A proline at the start of a helix anchored the site in this study, a patch of small, nonpolar side chains bordered by acidic ones. The target was an acyl carrier protein from Streptomycetaceae, and the binder a nanobody.

Target sequence: MTRSADPADPSDVADWLTRRLAALLEIPAEEIEPTVPLDALGVSSLEEVTITADLEARYGLALPITDLRRHPTILALSAHLAGLPTAHEPHS

Starting nanobody: QVQLVESGGGLVQPRGSLRLSCAASGFTGPILLGSWYRQAPGKEREMVSTIFIDIDGKNYSDSVKGRFTISRDNAKNTVYLHMNSLKPEDTAVYYCNAWTKFKKPWGQGTQVTVSS

The predicted pose of the binder on its target:
Amino acid sequence: MTRSADPADPSDVADWLTRRLAALLEIPAEEIEPTVPLDALGVSSLEEVTITADLEARYGLALPITDLRRHPTILALSAHLAGLPTAHEPHS
Amino acid sequence: QVQLVESGGGLVQPRGSLRLSCAASGFTGPILLGSWYRQAPGKEREMVSTIFIDIDGKNYSDSVKGRFTISRDNAKNTVYLHMNSLKPEDTAVYYCNAWTKFKKPWGQGTQVTVSS
């Protein structure tokens, strides 16, 4: 049985997210800032659920909505899906 | 007009080393994410390494882990790929891709050939 949860190519994730958000928000992809939180770009809670489902299907991974909300920019989410630590990870 | 220029490719013997450079010209802002991809003849393009500049986060494919190192020079808006312990299977055209705020240009590619 082949696992499909291998670490995602982070540039591919970031590019896909950019194009997906551009389509959802009906703006040119060039206007999507990769460092701006999704809610500040105008993404609704329903659209966030849709995005997590799309990412799970495309990359064969589990992505709870809480992970999207903890890593709420294109770059932060892409880094998280590649297994990299992000700026707001808690430490003891 | 933003362009990426790769350099540093060439012919090298097995176990040799090369450093590839990817320099952005016509700047519209800092590089946020830099990636190296490669494509050997008859094969699909594959990711080699990615660097997330803000967090200094580095990702490598399994085939190059421990042999290649990605780095950057923010003052020059340049991303590097340090390749050590080169093998014939590393022979490919190496492409860089960089993300700025709104542009995601690709370079034209630089050939790396590792003699067998």

All structures were computed, and each change in binding reflected a model's assessment of the interface rather than an experiment. Residues were numbered sequentially along each chain, without an antibody numbering scheme. Every swap was made in the binder, on the best design so far, called the current lead.

## Step 1: G34M, I53T, G57T

G34 in CDR1 and I53 in CDR2 had no steady target contact, while G57 in CDR2 grazed the target's L84. The triple variant was predicted to be the stronger binder and became the current lead.

Only T57 among the new residues engaged the target, packing on A79. Elsewhere, binder L32 reached target P34, while binder F52 lost S78. Threonine offers a small packing surface that glycine lacks, but no swap could be credited alone.

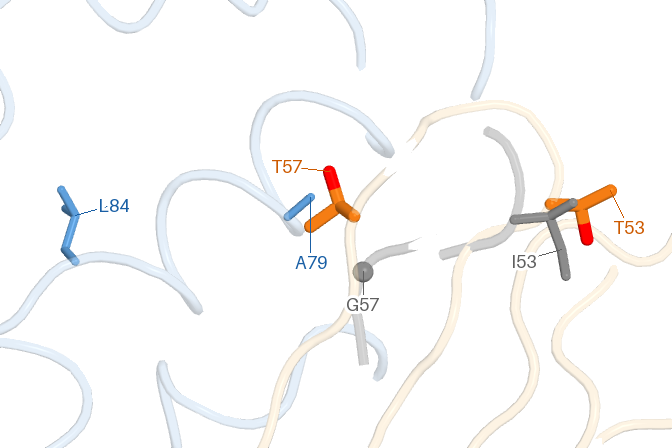
G57T and I53T near target A79 and L84, with old side chains gray, new ones orange and target residues blue. Dashes in these pictures mark polar contacts in a single prediction; the text counts only contacts that most of the models share.

## Step 2: F52Y, N59R

In CDR2, F52 lay against the target's P10, L75 and A79, and N59 against P10 and A82. Judged against the current lead, the variant's predicted hold was looser.

Y52 kept those contacts and hydrogen-bonded to S78 and the A79 backbone. R59 also bonded to that backbone and reached G83, but left P10. The new bonds may not have repaid the cost of stripping water from polar groups.

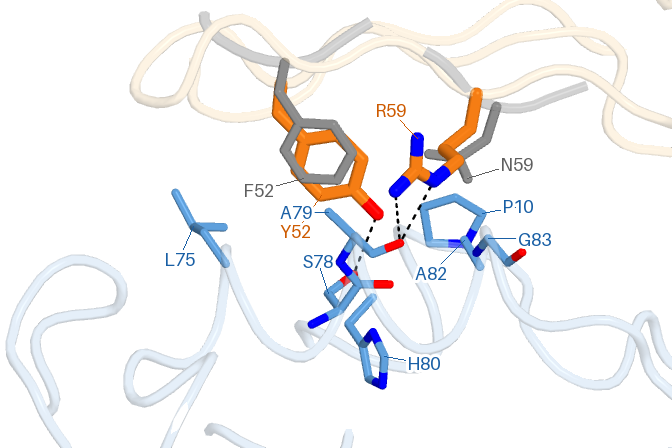
F52Y and N59R beside target P10, L75, S78, A79, A82 and G83.

## Step 3: D54G, T57S, N59S

Within CDR2, D54 brushed target T35, T57 rested on A79, and N59 met P10 and A82. With all three shortened, the predicted affinity declined.

G54 had no steady contact, and the serines only skimmed the surface. Lost packing was a likely cause, although binder E46 also came near the like-charged target D6.

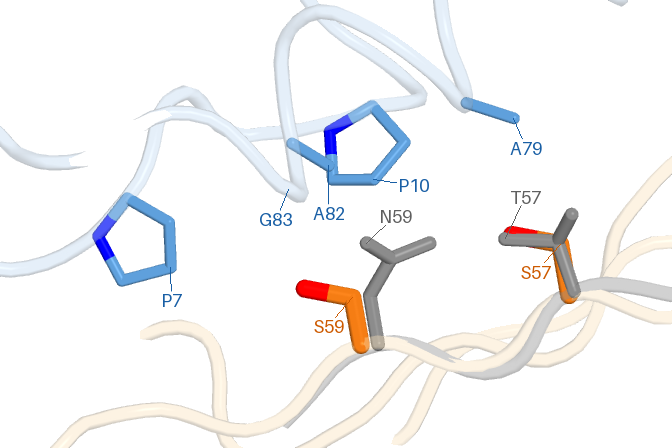
N59S and T57S near target P7, P10, A79 and A82.

## Step 4: T50L, D54E, I55Y

These CDR2 swaps replaced T50, which packed on target P10, D54 beside T35, and I55, which lay on A76. Compared with the current lead, the variant showed a large predicted loss of affinity.

The model could not place it reliably. All three side chains had grown, so crowding was possible, but no contacts could be read to test this.

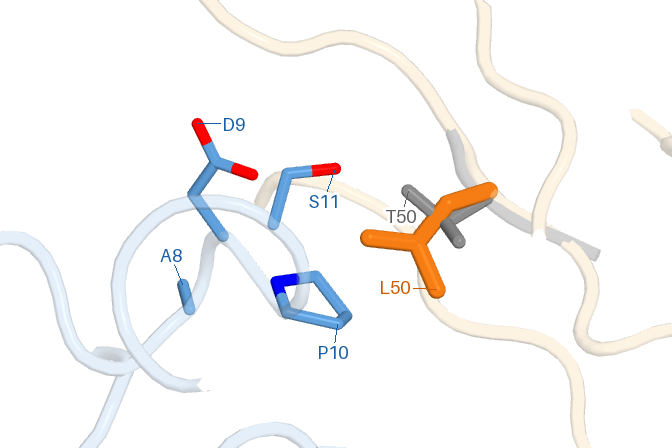
T50L laid onto the earlier design's pose, near target D9, P10 and S11.

## Step 5: T50M

This swap changed only the threonine resting on target P10. The variant was predicted to be a much weaker binder.

Again the placement was uncertain, but this time one swap was responsible. Short, branched threonine may have fitted the proline ring in a way that long, flexible methionine could not.

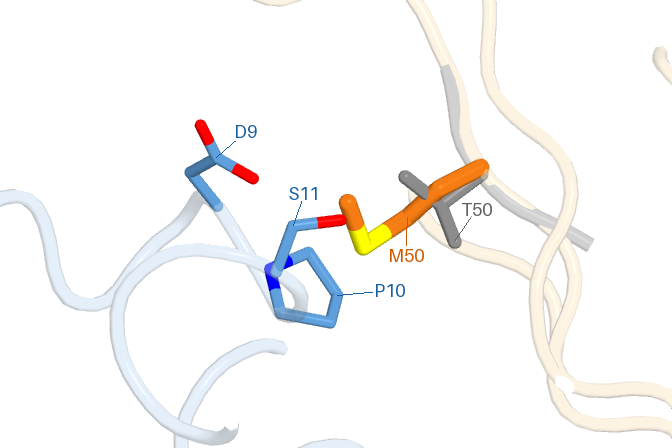
T50M laid onto the earlier design's pose, beside target D9, P10 and S11.

## Step 6: L32Y

L32 in CDR1 touched the target's P34 and L75. Tyrosine here produced tighter predicted binding, and the variant became the current lead.

Y32 kept both contacts and added T35. Aromatic rings pack well against proline, and this broader side chain probably covered more of the surface between the target's loop and helix.

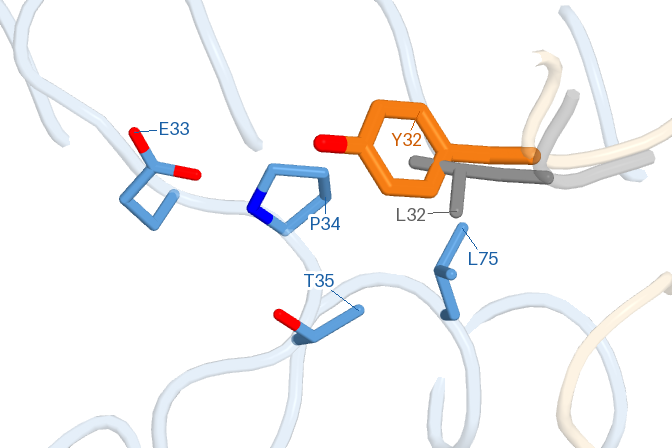
L32Y against target P34, T35 and L75.

## Step 7: Y32L, F102H

Y32 spanned target P34, T35 and L75, while F102 in CDR3 leaned on E30. The double variant was predicted to be by far the weaker binder.

L32 retained only L75, H102 found no steady partner, and binder L33 lost target S11. Undoing the previous gain probably explained part of the drop, and the smaller, more polar histidine may have deepened it.

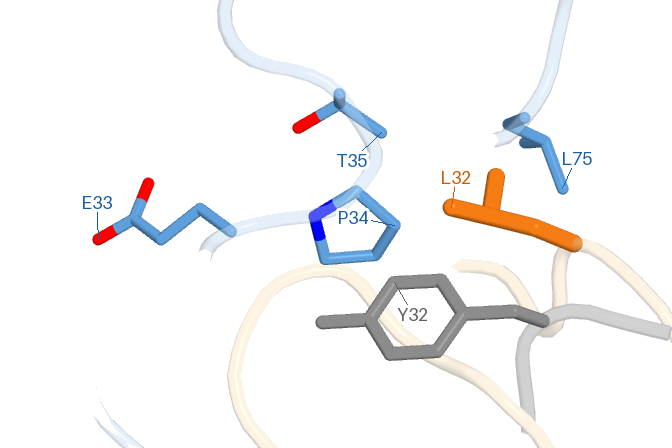
Y32L near target P34, T35 and L75.

## Step 8: L33I, F52K, I55L

L33 in CDR1 packed on target P10 and S11, and F52 on P10, L75, S78 and A79. I55 lightly touched the helix bearing L75. The variant's modelled hold was far looser than the current lead's.

No dependable pose emerged. A charged lysine on a largely nonpolar patch was the likeliest problem, though it was not tested alone.

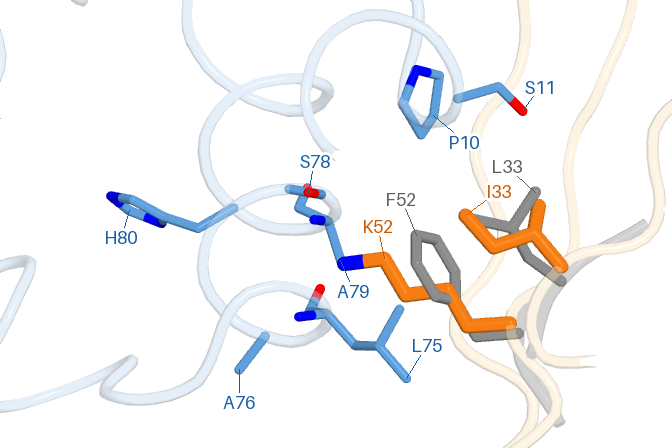
F52K and L33I laid onto the earlier design's pose, near target P10, S11, L75 and A79.

## Step 9: T50K, K104I

T50 sat on target P10, and K104 in CDR3 formed a salt bridge with D15. Predicted affinity fell steeply.

The model found no convincing arrangement. Placing a charge against proline and removing a charge pair could each have been costly.

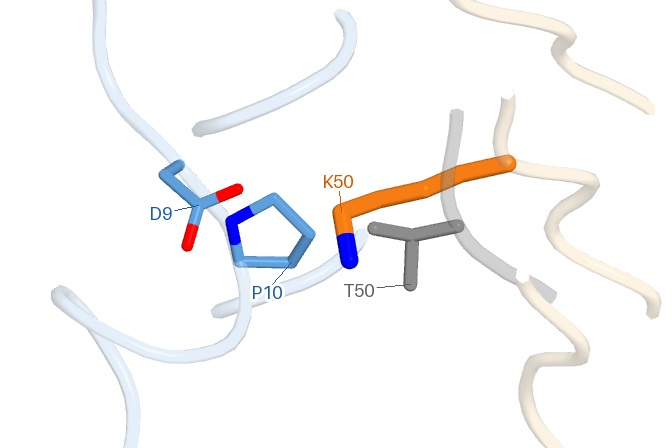
T50K near target D9 and P10.

## Step 10: T50W, I55L

The P10 contact of T50 was altered again, along with I55, which grazed target L75, A76 and A79. The variant showed a predicted loss of affinity relative to the current lead.

W50 covered P10 and A79, while L55 just brushed L75. New contacts appeared, including a salt bridge from binder K104 to D9, but binder Y37, F52 and T57 lost their packing on D9, P10 and A79, respectively. Tryptophan seemed to displace its neighbours. Still, it fared better than methionine, so size alone did not explain this position.

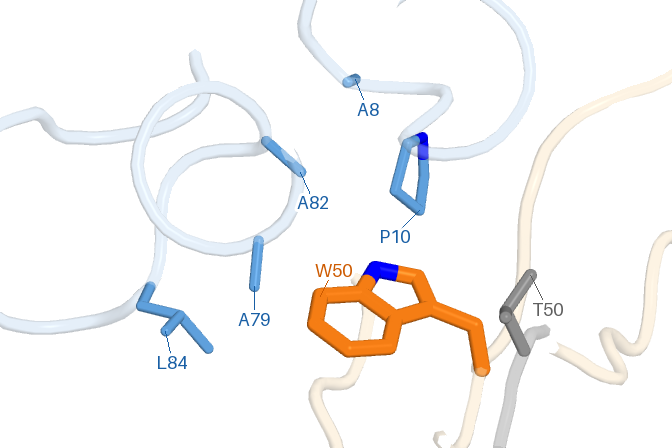
T50W beside target P10, A79, A82 and L84.

## Step 11: T50L, D54E

T50, on target P10, and D54, at the edge of T35, were swapped with I55 left intact. The result was predicted to be a far weaker binder.

L50 still touched P10 and E54 packed on T35, but binder M47, T57 and N59 lost D9, A79 and P10, respectively. Given the methionine result, disruption around position 50 was the likelier cause.

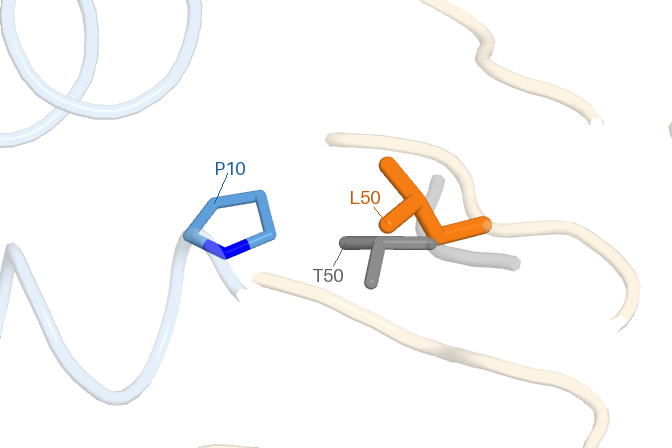
T50L against target P10.

## Step 12: Y32S, N59M, W99R

Y32 covered target P34, T35 and L75, and N59 met P10 and A82. W99 in CDR3 touched S11, A14, P34 and L75 and hydrogen-bonded to D15. Together, the swaps produced much looser predicted binding.

The pose was unresolved. Arginine might have paired with D15, but losing two broad aromatic surfaces probably outweighed any such benefit.

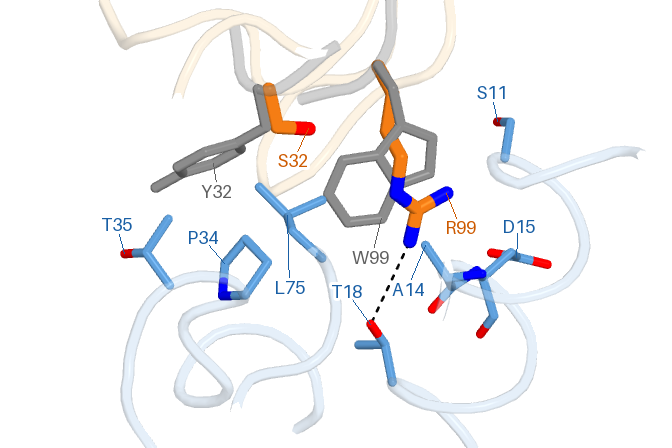
W99R and Y32S near target A14, D15, P34, T35 and L75.

## Step 13: L33F, F52L, W99T

L33 and F52 both rested on target P10, while W99 bridged the A14 helix, P34 and L75. This variant was expected to be much weaker than the current lead.

It could not be positioned with confidence. Shrinking two central aromatics plausibly removed more packing than F33 could restore.

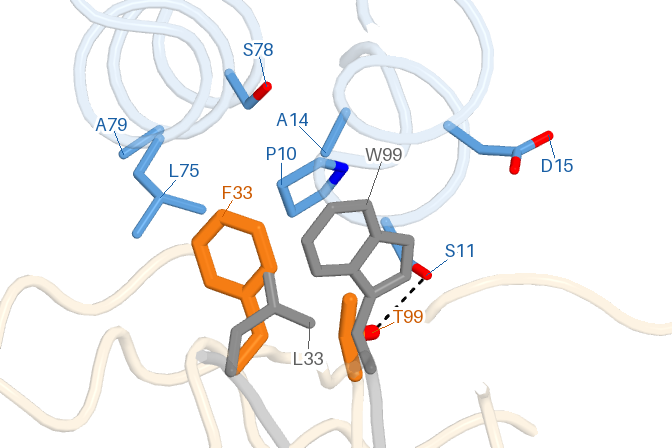
W99T and L33F near target P10, S11, A14, D15 and L75.

## Step 14: F52L

F52, which lay across target P10, L75, S78 and A79, was now swapped alone. The predicted hold was far looser.

L52 kept L75 and A79 but lost P10 and S78. Binder M47 and N59 also slipped off D9 and P10. Nonpolar character was apparently insufficient without the ring's reach and flat shape.

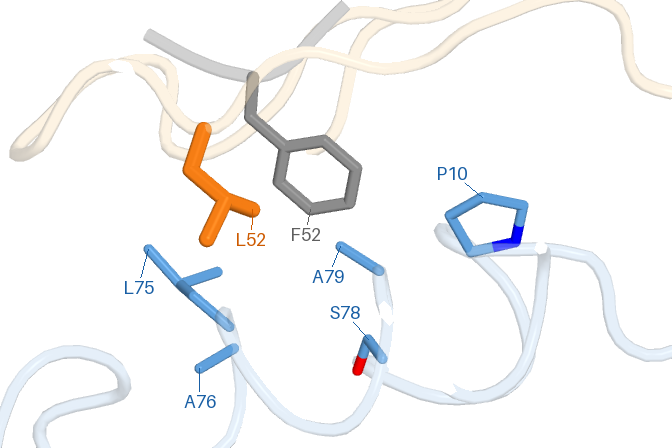
F52L among target P10, L75, S78 and A79.

## Step 15: K101F, F102Y

In CDR3, K101 formed a salt bridge with target E33 and a hydrogen bond to the backbone of E30, on which F102 packed. The computed affinity declined.

F101 packed on E30, I32 and P34, and Y102 shifted to A29. The new packing probably failed to replace lysine's polar bonds on this acidic edge, although Y102 may have contributed.

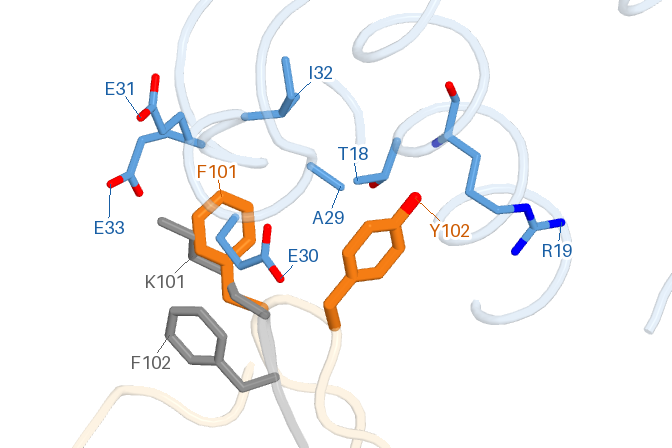
K101F and F102Y near target A29, E30, I32 and E33.

## Step 16: Y32L, F52H

Y32 lay on target P34 and T35, F52 lay on P10, S78 and A79, and both touched L75. The variant showed a large predicted loss of affinity.

No trustworthy pose was obtained. Leucine had already fared worse at position 32, and polar histidine was probably a poor substitute for phenylalanine.

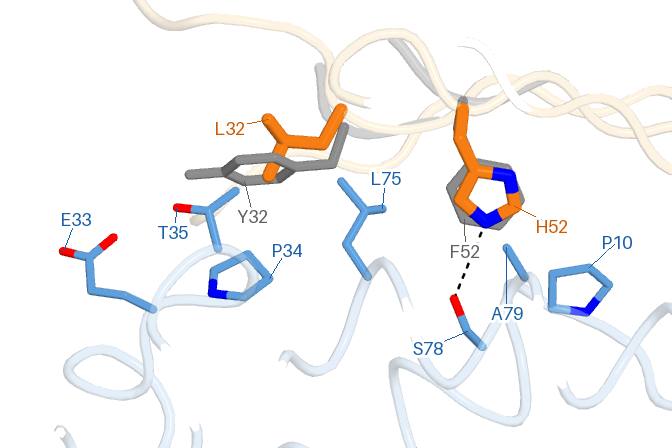
F52H and Y32L near target P10, P34, T35, L75 and A79.

## Step 17: L33M, D54E

L33 packed on target P10 and S11, while D54 only grazed T35. The variant was predicted to be a stronger binder and became the current lead.

M33 kept the same partners, and E54 had no steady contact. Binder F52, N59 and W99 even lost packing on L75, P10 and D15, respectively, so the contacts did not explain the gain. Methionine may have fitted more comfortably, but neither swap was isolated. The tolerance of E54 here further implicated L50 in step 11.

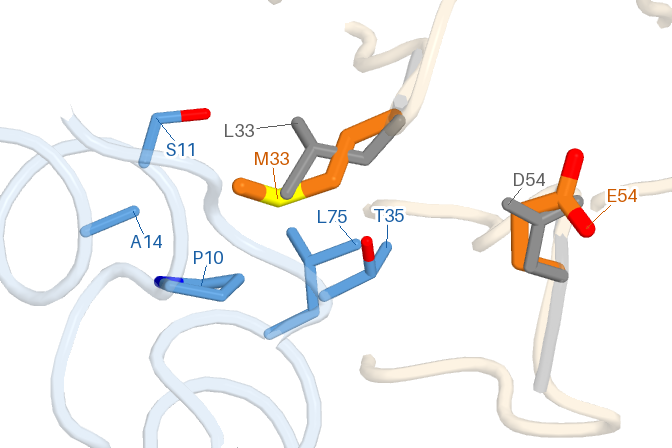
L33M and D54E near target P10, S11 and T35.

## What the predictions favored

The step 17 design was the best overall, with a confidently modelled interface and far stronger predicted binding than the start. It carried L32Y, L33M, G34M, I53T, D54E and G57T.

Final nanobody: QVQLVESGGGLVQPRGSLRLSCAASGFTGPIYMMSWYRQAPGKEREMVSTIFTEIDTKNYSDSVKGRFTISRDNAKNTVYLHMNSLKPEDTAVYYCNAWTKFKKPWGQGTQVTVSS

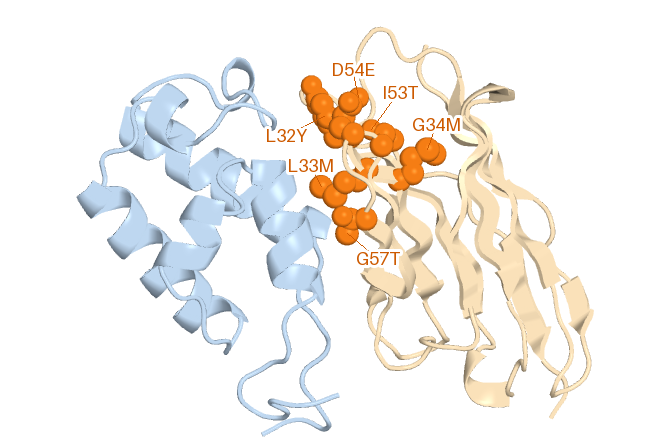
The final complex, with the target pale blue, the binder pale orange and side chains differing from the start as orange spheres.

The predictions favored close packing around target P10, supplied by the binder's small T50, flexible M33 and aromatic F52. Single swaps gave the clearest evidence: threonine over methionine at 50, phenylalanine over leucine at 52, and tyrosine over leucine at 32, facing target P34, T35 and L75.

Other preferences rested on combined swaps. These favored binder W99 across target A14, P34 and L75, with T57 and N59 against A79 and A82. At the acidic rim, they favored K101 beside E33, F102 on E30 and K104 near D15. Framework Y37 and M47, never varied, met target D9.

The changes to avoid were longer or bulkier residues at binder position 50, charged or polar replacements for F52, smaller substitutes for the interface aromatics, and nonpolar replacements for the two CDR3 lysines.